# Side-chain preferences of a minibinder against a GFO/IDH/MocA-like oxidoreductase domain

The target was a GFO/IDH/MocA-like oxidoreductase domain-containing protein from a Balneolaceae bacterium: MQTIQSFFSYYNTDPDNIRNKADIGGGGLLDIGCYCISLSRFIFGVEPWRVCGIMEEDQNMKVDRLTSGILEFGSGTSTFTCATQLVPYQRVNIFGTRGRIEIEIPFNAPSNRPCKVWYGDGNRIEEVVLDVCDQYTIQGDLFSRTVLEDRGVPVPLEDAVANMQVIEALISSARSRKWVNLETYTIT

The starting design was a 64-residue minibinder: MDKEDVFQTALQILRLASLQASDASYFKSVEELEEYFESVKPNFGYAQFNFKDSEAFQEFLSYL

The two are predicted to dock like this:
Amino acid sequence: MQTIQSFFSYYNTDPDNIRNKADIGGGGLLDIGCYCISLSRFIFGVEPWRVCGIMEEDQNMKVDRLTSGILEFGSGTSTFTCATQLVPYQRVNIFGTRGRIEIEIPFNAPSNRPCKVWYGDGNRIEEVVLDVCDQYTIQGDLFSRTVLEDRGVPVPLEDAVANMQVIEALISSARSRKWVNLETYTIT
Amino acid sequence: MDKEDVFQTALQILRLASLQASDASYFKSVEELEEYFESVKPNFGYAQFNFKDSEAFQEFLSYL
Repeated sequence: MQTIQSFFSYYNTDPDNIRNKADIGGGGLLDIGCYCISLSRFIFGVEPWRVCGIMEEDQNMKVDRLTSGILEFGSGTSTFTCATQLVPYQRVNIFGTRGRIEIEIPFNAPSNRPCKVWYGDGNRIEEVVLDVCDQYTIQGDLFSRTVLEDRGVPVPLEDAVANMQVIEALISSARSRKWVNLETYTIT
Repeated sequence: MDKEDVFQTALQILRLASLQASDASYFKSVEELEEYFESVKPNFGYAQFNFKDSEAFQEFLSYL
């Protein structure tokens, strides 16, 4: 049994920024909330059964600026908040029955400072400081040499569709003010 | 593996997986995403990865 709590925010109100343009995939959920969703799905190793979302739109730019969601998995839950008009911040906490892992900067590695990870068993907390090593270089057994020359690793269609199904379900939930079951969603 | 190496590798994997999902989210719907894949050839001929099978990632999960 596990639960995950994540947060991802930045501040940008520039209507000329592509992140604030609804017709090209703008808004908090699509831009940064997708990271929270993907991380949760990756940690659980399965898709959520149902979701609930709450959204606040920017009235001028017509994109969401604050979105909170609950993802219900068979073995636990994930809760997240993403925002485009709050102080910049990111964090994830992963709670299991034996331990907790907290990641200071789970989504975008800084190029100029280390990232902290905290591990605890409920009695002690251990801090591990991860060096500012090249986060974009993974050891050779994870990538072939040809991938290093091609900047795009293709997104597997199945994972891309699954992540978008959760996003669509959260939008539907926010609009209807109801939980949405993903088991009733079909890929068309 | 020592714990620092496990966390370093697991975090790199989590960040890469999240970045790949973010690229797909430029489409506003599953229908737009499927239309894109129908219009292009997504099979690029380089290695595919299953990061969930990583020993470091499995050891990371074992702390939970």

The binder's three helices covered a largely hydrophobic site. It included the target's strands around Ile101 and Val128, its helix carrying Phe42, its loop following Ile105, and the stretch from Val153 to Glu168. All structures and outcomes were computed, and none was measured. Each trial mutated the incumbent, the best binder up to that point, and was compared with it.

## The binder's first helix

Lysine in place of Glu4, with isoleucine in place of Ala47, was predicted to be beneficial. Glu4 had lain near the target's like-charged Asp131. Lys4 formed a salt bridge with that aspartate and packed against the target's Leu130 as well as Val128, while Ile47, in a loop, only grazed the target's Val147 and Pro154. Turning repulsion into attraction was the likelier cause, although the mutations were not separated. Both were carried forward.

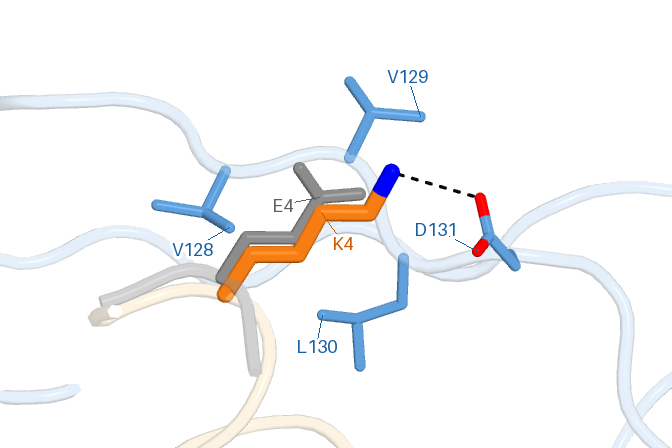
Lysine in place of Glu4 beside the target's Val128, Leu130 and Asp131, with the old side chain gray, the new one orange and target residues blue. In every panel, a dashed line is a polar contact in that particular model; the text goes by what most predictions agree on, which may be fewer bonds.

With arginine in place of Lys3 and glutamate in place of Phe44, computed binding went down sharply. Lys3 had made a salt bridge with the target's Glu126, whereas Phe44, in the second helix, had only brushed the target's Asp150 and Gly152. Arginine preserved the charge, so an acid introduced near Asp150 was a plausible culprit, but the variant had no reliable pose in which to check this. It was discarded.

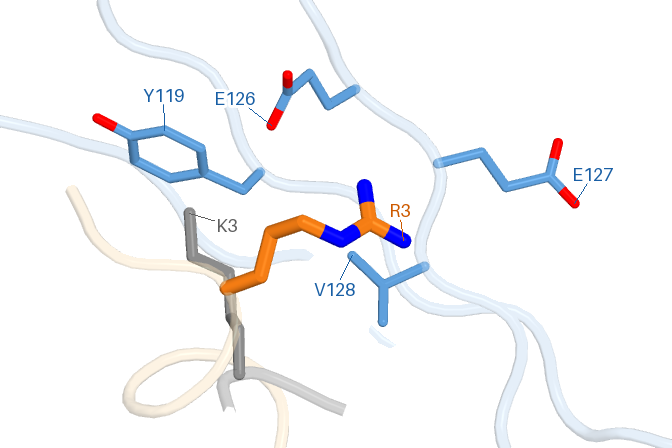
Arginine in place of Lys3, with the target's Tyr119, Glu126 and Val128.

Leucine in place of Arg15, together with glycine in place of Ser62, was computed to be unfavorable. Arg15 had hydrogen-bonded to the backbone of the target's Ile105 and lain along Phe107, Asn108 and Ala109. Leucine, shorter and without a side-chain donor, retained only Phe107. Gly62 kept its backbone hydrogen bond to the target's Arg98, which pointed to position 15 as the probable cost, though glycine can also loosen a helix. Neither was kept.

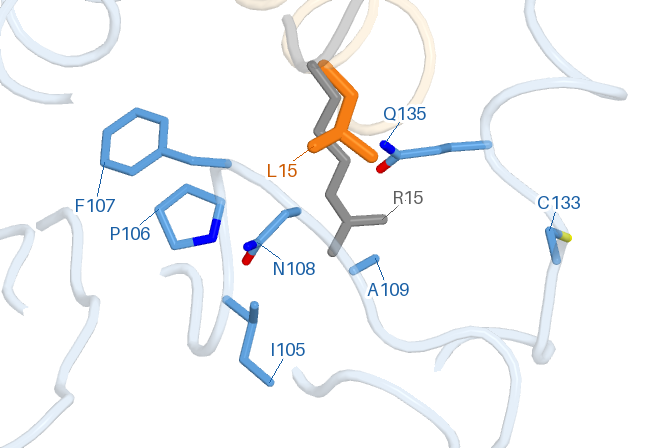
Leucine in place of Arg15, beside the target loop from Ile105 to Ala109.

Predicted affinity fell steeply with histidine in place of Phe7 and lysine in place of Glu34, and the incumbent stood. Phe7 had rested on the target's Ile101, Val117, Tyr119 and Val128, and Glu34, in the second helix, against its Leu157. No dependable pose emerged, but a smaller, polar ring would be expected to suit that hydrophobic patch poorly.

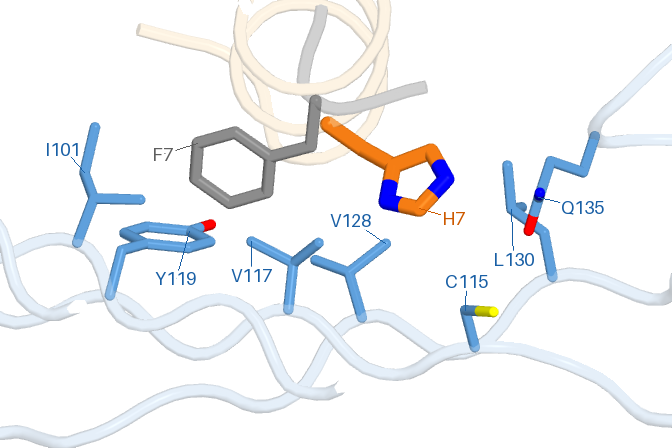
Histidine in place of Phe7, among the target's Ile101, Val117, Tyr119 and Val128.

## The target's Val155 loop and the binder's third helix

Glutamate in place of Tyr26 and arginine in place of Phe49 were together predicted to be neutral. Tyr26's hydrogen bond to the target's Asp31 disappeared, and Arg49 gave up the phenylalanine's packing on the target's Val153 for glancing contact with Val155 and Pro156. New interactions elsewhere, including a hydrogen bond from the binder's Arg15 to the backbone of the target's Asn108, may have compensated. The incumbent was retained.

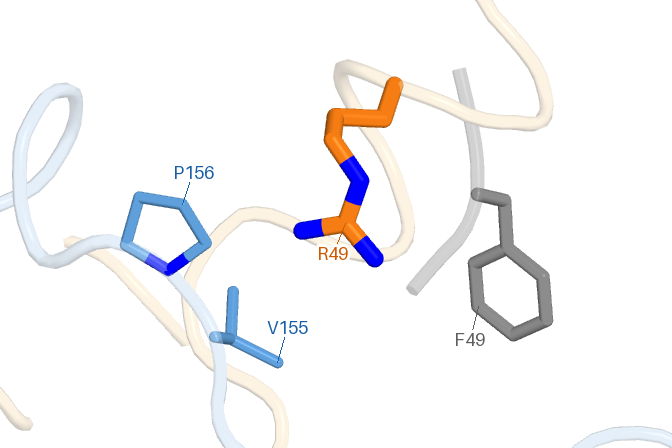
Arginine in place of Phe49 near the target's Val155 and Pro156, with the old binder laid onto the new pose.

Tyrosine in place of Gln20, with isoleucine in place of Phe60, was predicted to be deleterious and was dropped. Gln20, in the first helix, had packed on the target's Val153 and Val155 and hydrogen-bonded to the latter's backbone; tyrosine merely skimmed Pro156. In the third helix, Phe60 had covered the target's Ile94 and Ile101, but isoleucine scarcely reached Ile101. Either loss could have accounted for the result.

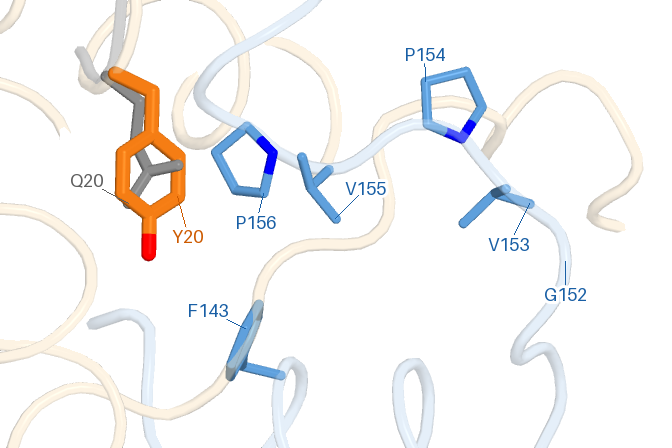
Tyrosine in place of Gln20, beside the target's Val153, Val155 and Pro156.

For lysine in place of Gln20 and valine in place of Leu64, computed binding went down. Lys20 found no stable partner. The terminal Val64 still packed on the target's Ile94, Arg100 and Ile101, but lacked the backbone hydrogen bonds that Leu64 had made with the target's Thr97 and Arg98. Both positions thus lost a polar anchor, and the incumbent remained.

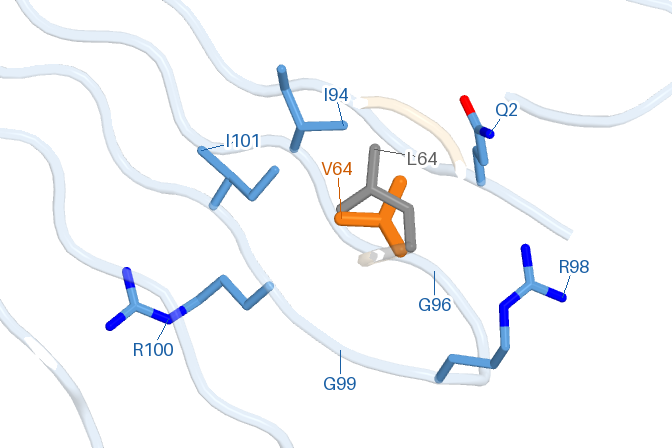
Valine in place of Leu64, with the target's Ile94, Arg98, Arg100 and Ile101.

Tryptophan in place of Phe60, combined with isoleucine in place of Leu61, was computed to be strongly unfavorable. Trp60 kept the target's Ile101 but exchanged Ile94 for Ile103, and Ile61 met the target's Ile43 as leucine had. The binder's Leu14 lost the target's Phe42, and its Ser62 lost the hydrogen bond to the target's Arg98. A bulkier ring or a β-branched residue may have unsettled the helix, though the contacts did not fully explain so large a decline. Both were rejected.

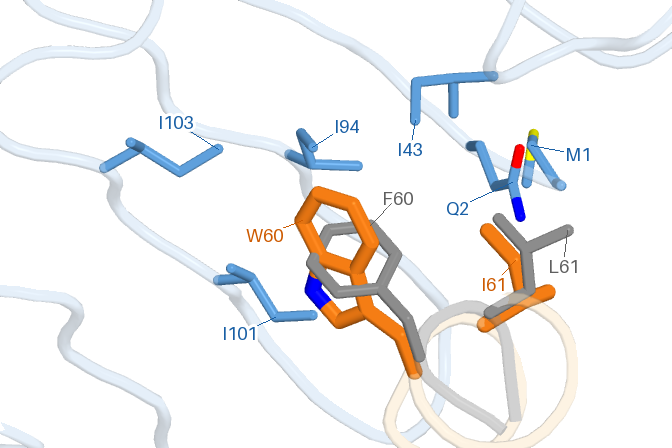
Tryptophan in place of Phe60 and isoleucine in place of Leu61, with the target's Ile43, Ile94, Ile101 and Ile103.

With glycine in place of Tyr46 and tyrosine in place of Phe57, predicted affinity rose. Loop position 46 had no steady target contact in either the incumbent or the variant. Phe57 had packed on the target's Phe42 and Ile43; tyrosine lost Ile43 but stayed on Phe42 and hydrogen-bonded to its backbone. The added hydroxyl offered the simplest explanation, although glycine might also have eased the loop. This variant became the incumbent.

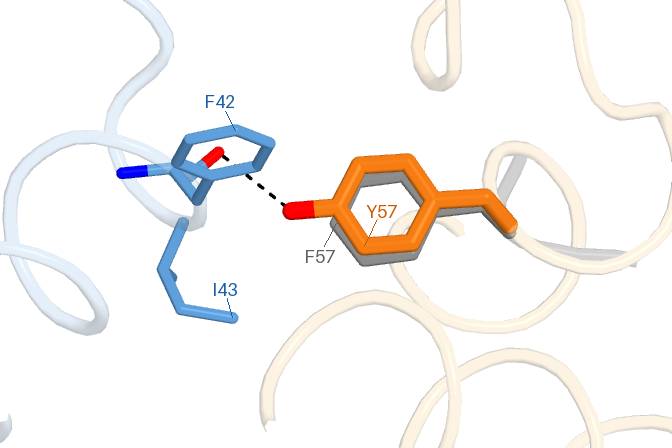
Tyrosine in place of Phe57, beside the target's Phe42 and Ile43.

## The target's helices and neighboring loops

Glutamate in place of Ala24, with methionine in place of Leu33, was predicted to be deleterious. Glu24 packed on the target's Ala160, which alanine had only grazed. In the second helix, however, Leu33 had sat against the target's Leu157, Ala160 and Val161, and Met33 held no steady contact. The binder's Phe60 and Leu61 also left the target's Ile43, suggesting a wider shift. Neither mutation was adopted.

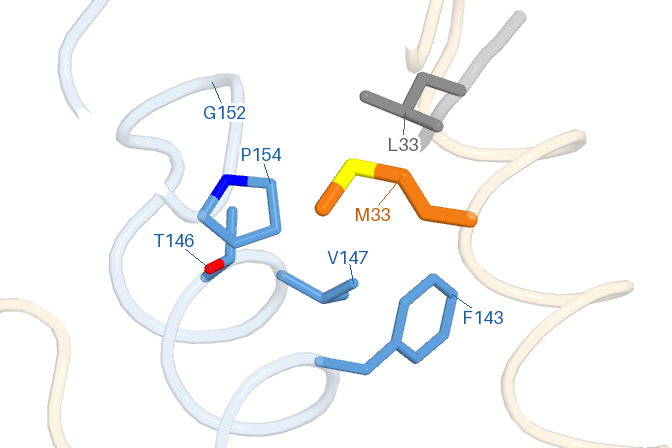
Methionine in place of Leu33, with the old binder laid onto the new pose and the target's Phe143, Thr146, Val147 and Pro154 drawn.

Computed binding went down markedly with leucine in place of Gln20 and isoleucine in place of Phe49, leaving the incumbent unchanged. Gln20 had hydrogen-bonded to the backbone of the target's Val155, and Phe49 had packed on its Pro154. The variant could not be placed with confidence, but leucine's side chain could not have supplied that bond.

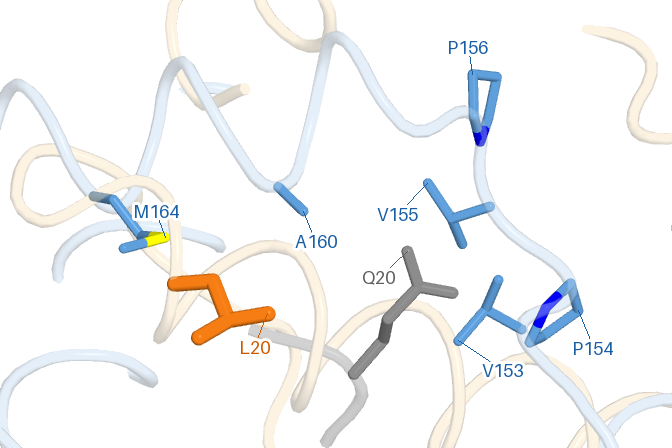
Leucine in place of Gln20 near the target's Pro154, Val155 and Pro156, with the variant laid onto the earlier design's pose.

Tryptophan in place of Arg15, lysine in place of Ala17 and valine in place of Phe37 were jointly computed to be favorable. Trp15 hydrogen-bonded to the backbone of the target's Ile105 and Pro106, instead of Ile105 and Asn108, and extended arginine's packing to Pro110 and Cys115. Unlike leucine, it offered both a broad surface and a donor.

Ala17 had contacted only the target's Phe42. Lys17 kept this contact, hydrogen-bonded to the target's Ser38 and formed a salt bridge with Asp159, despite the nearby Arg41. Val37 retained the target's Leu157 and traded Val153 and Ala160 for Val161. The gain could not be apportioned, and all three were carried forward.

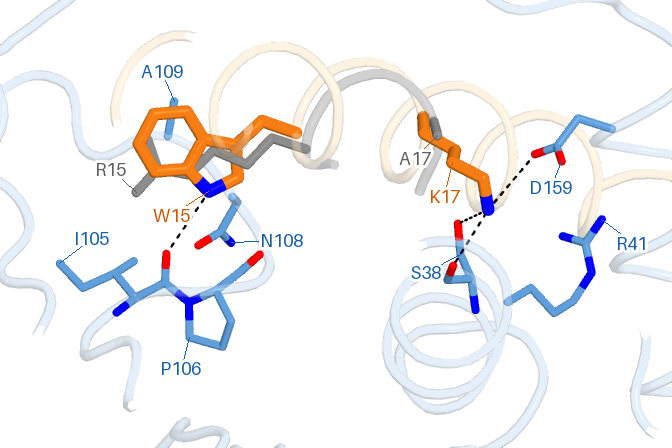
Tryptophan in place of Arg15 and lysine in place of Ala17, with the target's Ser38, Arg41, Ile105, Pro106 and Asp159.

Predicted affinity fell with methionine in place of Ser18 and valine in place of Ala24, and the pair was set aside. Ser18 had touched the target's Tyr35; methionine also reached Ser38, Leu39 and Phe107, while Val24 settled on the target's Ala160. Meanwhile the binder's Trp15 lost Phe107, and its Lys17 lost the hydrogen bond to Ser38's backbone. Methionine may therefore have gained contacts by crowding its neighbors.

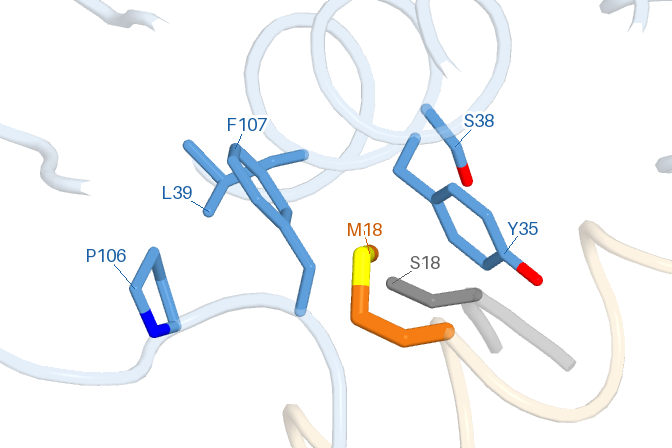
Methionine in place of Ser18, among the target's Tyr35, Ser38, Leu39 and Phe107.

Alanine in place of Val30, with leucine in place of Tyr63, left computed binding essentially unchanged. Ala30 lost packing on the target's Glu168 but kept its backbone hydrogen bond to that residue and its contacts with Met164 and Gln165. Leu63 reproduced tyrosine's packing on the target's Ile101 and Tyr119 and its backbone bond to Gly99. Preserved backbone interactions probably explained the tolerance. The incumbent stayed.

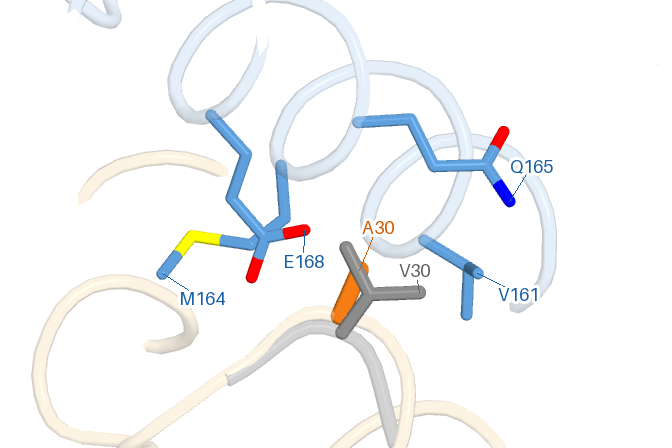
Alanine in place of Val30, beside the target's Met164, Gln165 and Glu168.

Leucine in place of Gln20 and isoleucine in place of Phe49, now applied to the newer incumbent, were predicted to be strongly deleterious. Here Gln20 had hydrogen-bonded to the backbone of the target's Pro156 and packed on Leu157 and Ala160, while Phe49 had rested on the target's Phe143. Again no trustworthy pose resulted, and the pair was discarded. Arginine's earlier tolerance at position 49 cast suspicion on Leu20, without proving it responsible.

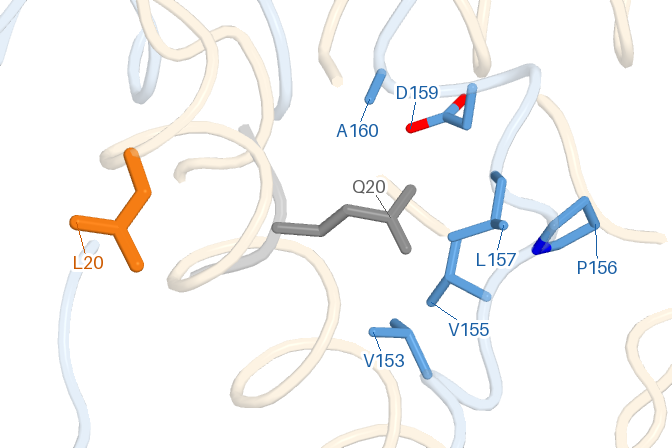
Leucine in place of Gln20 near the target's Pro156, Leu157 and Ala160, with the variant laid onto the earlier design's pose.

## What the predictions favored

The best design carried Lys4, Trp15, Lys17, Val37, Gly46, Ile47 and Tyr57. Its predicted binding was far better than the starting design's, and its interface was modelled with confidence.

Its sequence was: MDKKDVFQTALQILWLKSLQASDASYFKSVEELEEYVESVKPNFGGIQFNFKDSEAYQEFLSYL

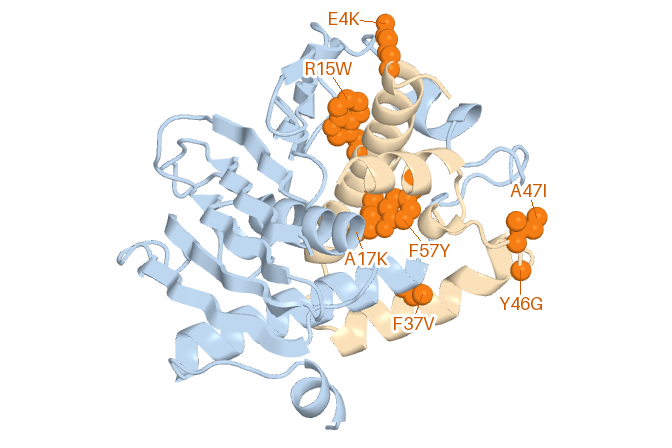
The final complex, with the target pale blue, the binder pale orange and side chains differing from the start as orange spheres.

Because mutations were always combined, preferences at single positions remained inferences. The predictions favored a hydrophobic foundation of binder Phe7 and Phe60 against the target's strands and Leu33 against its Ala160 helix. Around this, they favored lysines at binder positions 4 and 17, facing the target's Asp131 and Asp159, and side chains able to pack while hydrogen-bonding to the target's backbone: tryptophan at 15, glutamine at 20 and tyrosine at 57. Binder positions 30 and 63 tolerated smaller residues.

The predictions disfavored variants that replaced the binder's Gln20, put a polar ring at 7 or an acid at 44, resized Phe60, shortened Leu64, or enlarged Ser18 or Ala24. Added contact did not appear to help when it displaced a neighbor's interactions.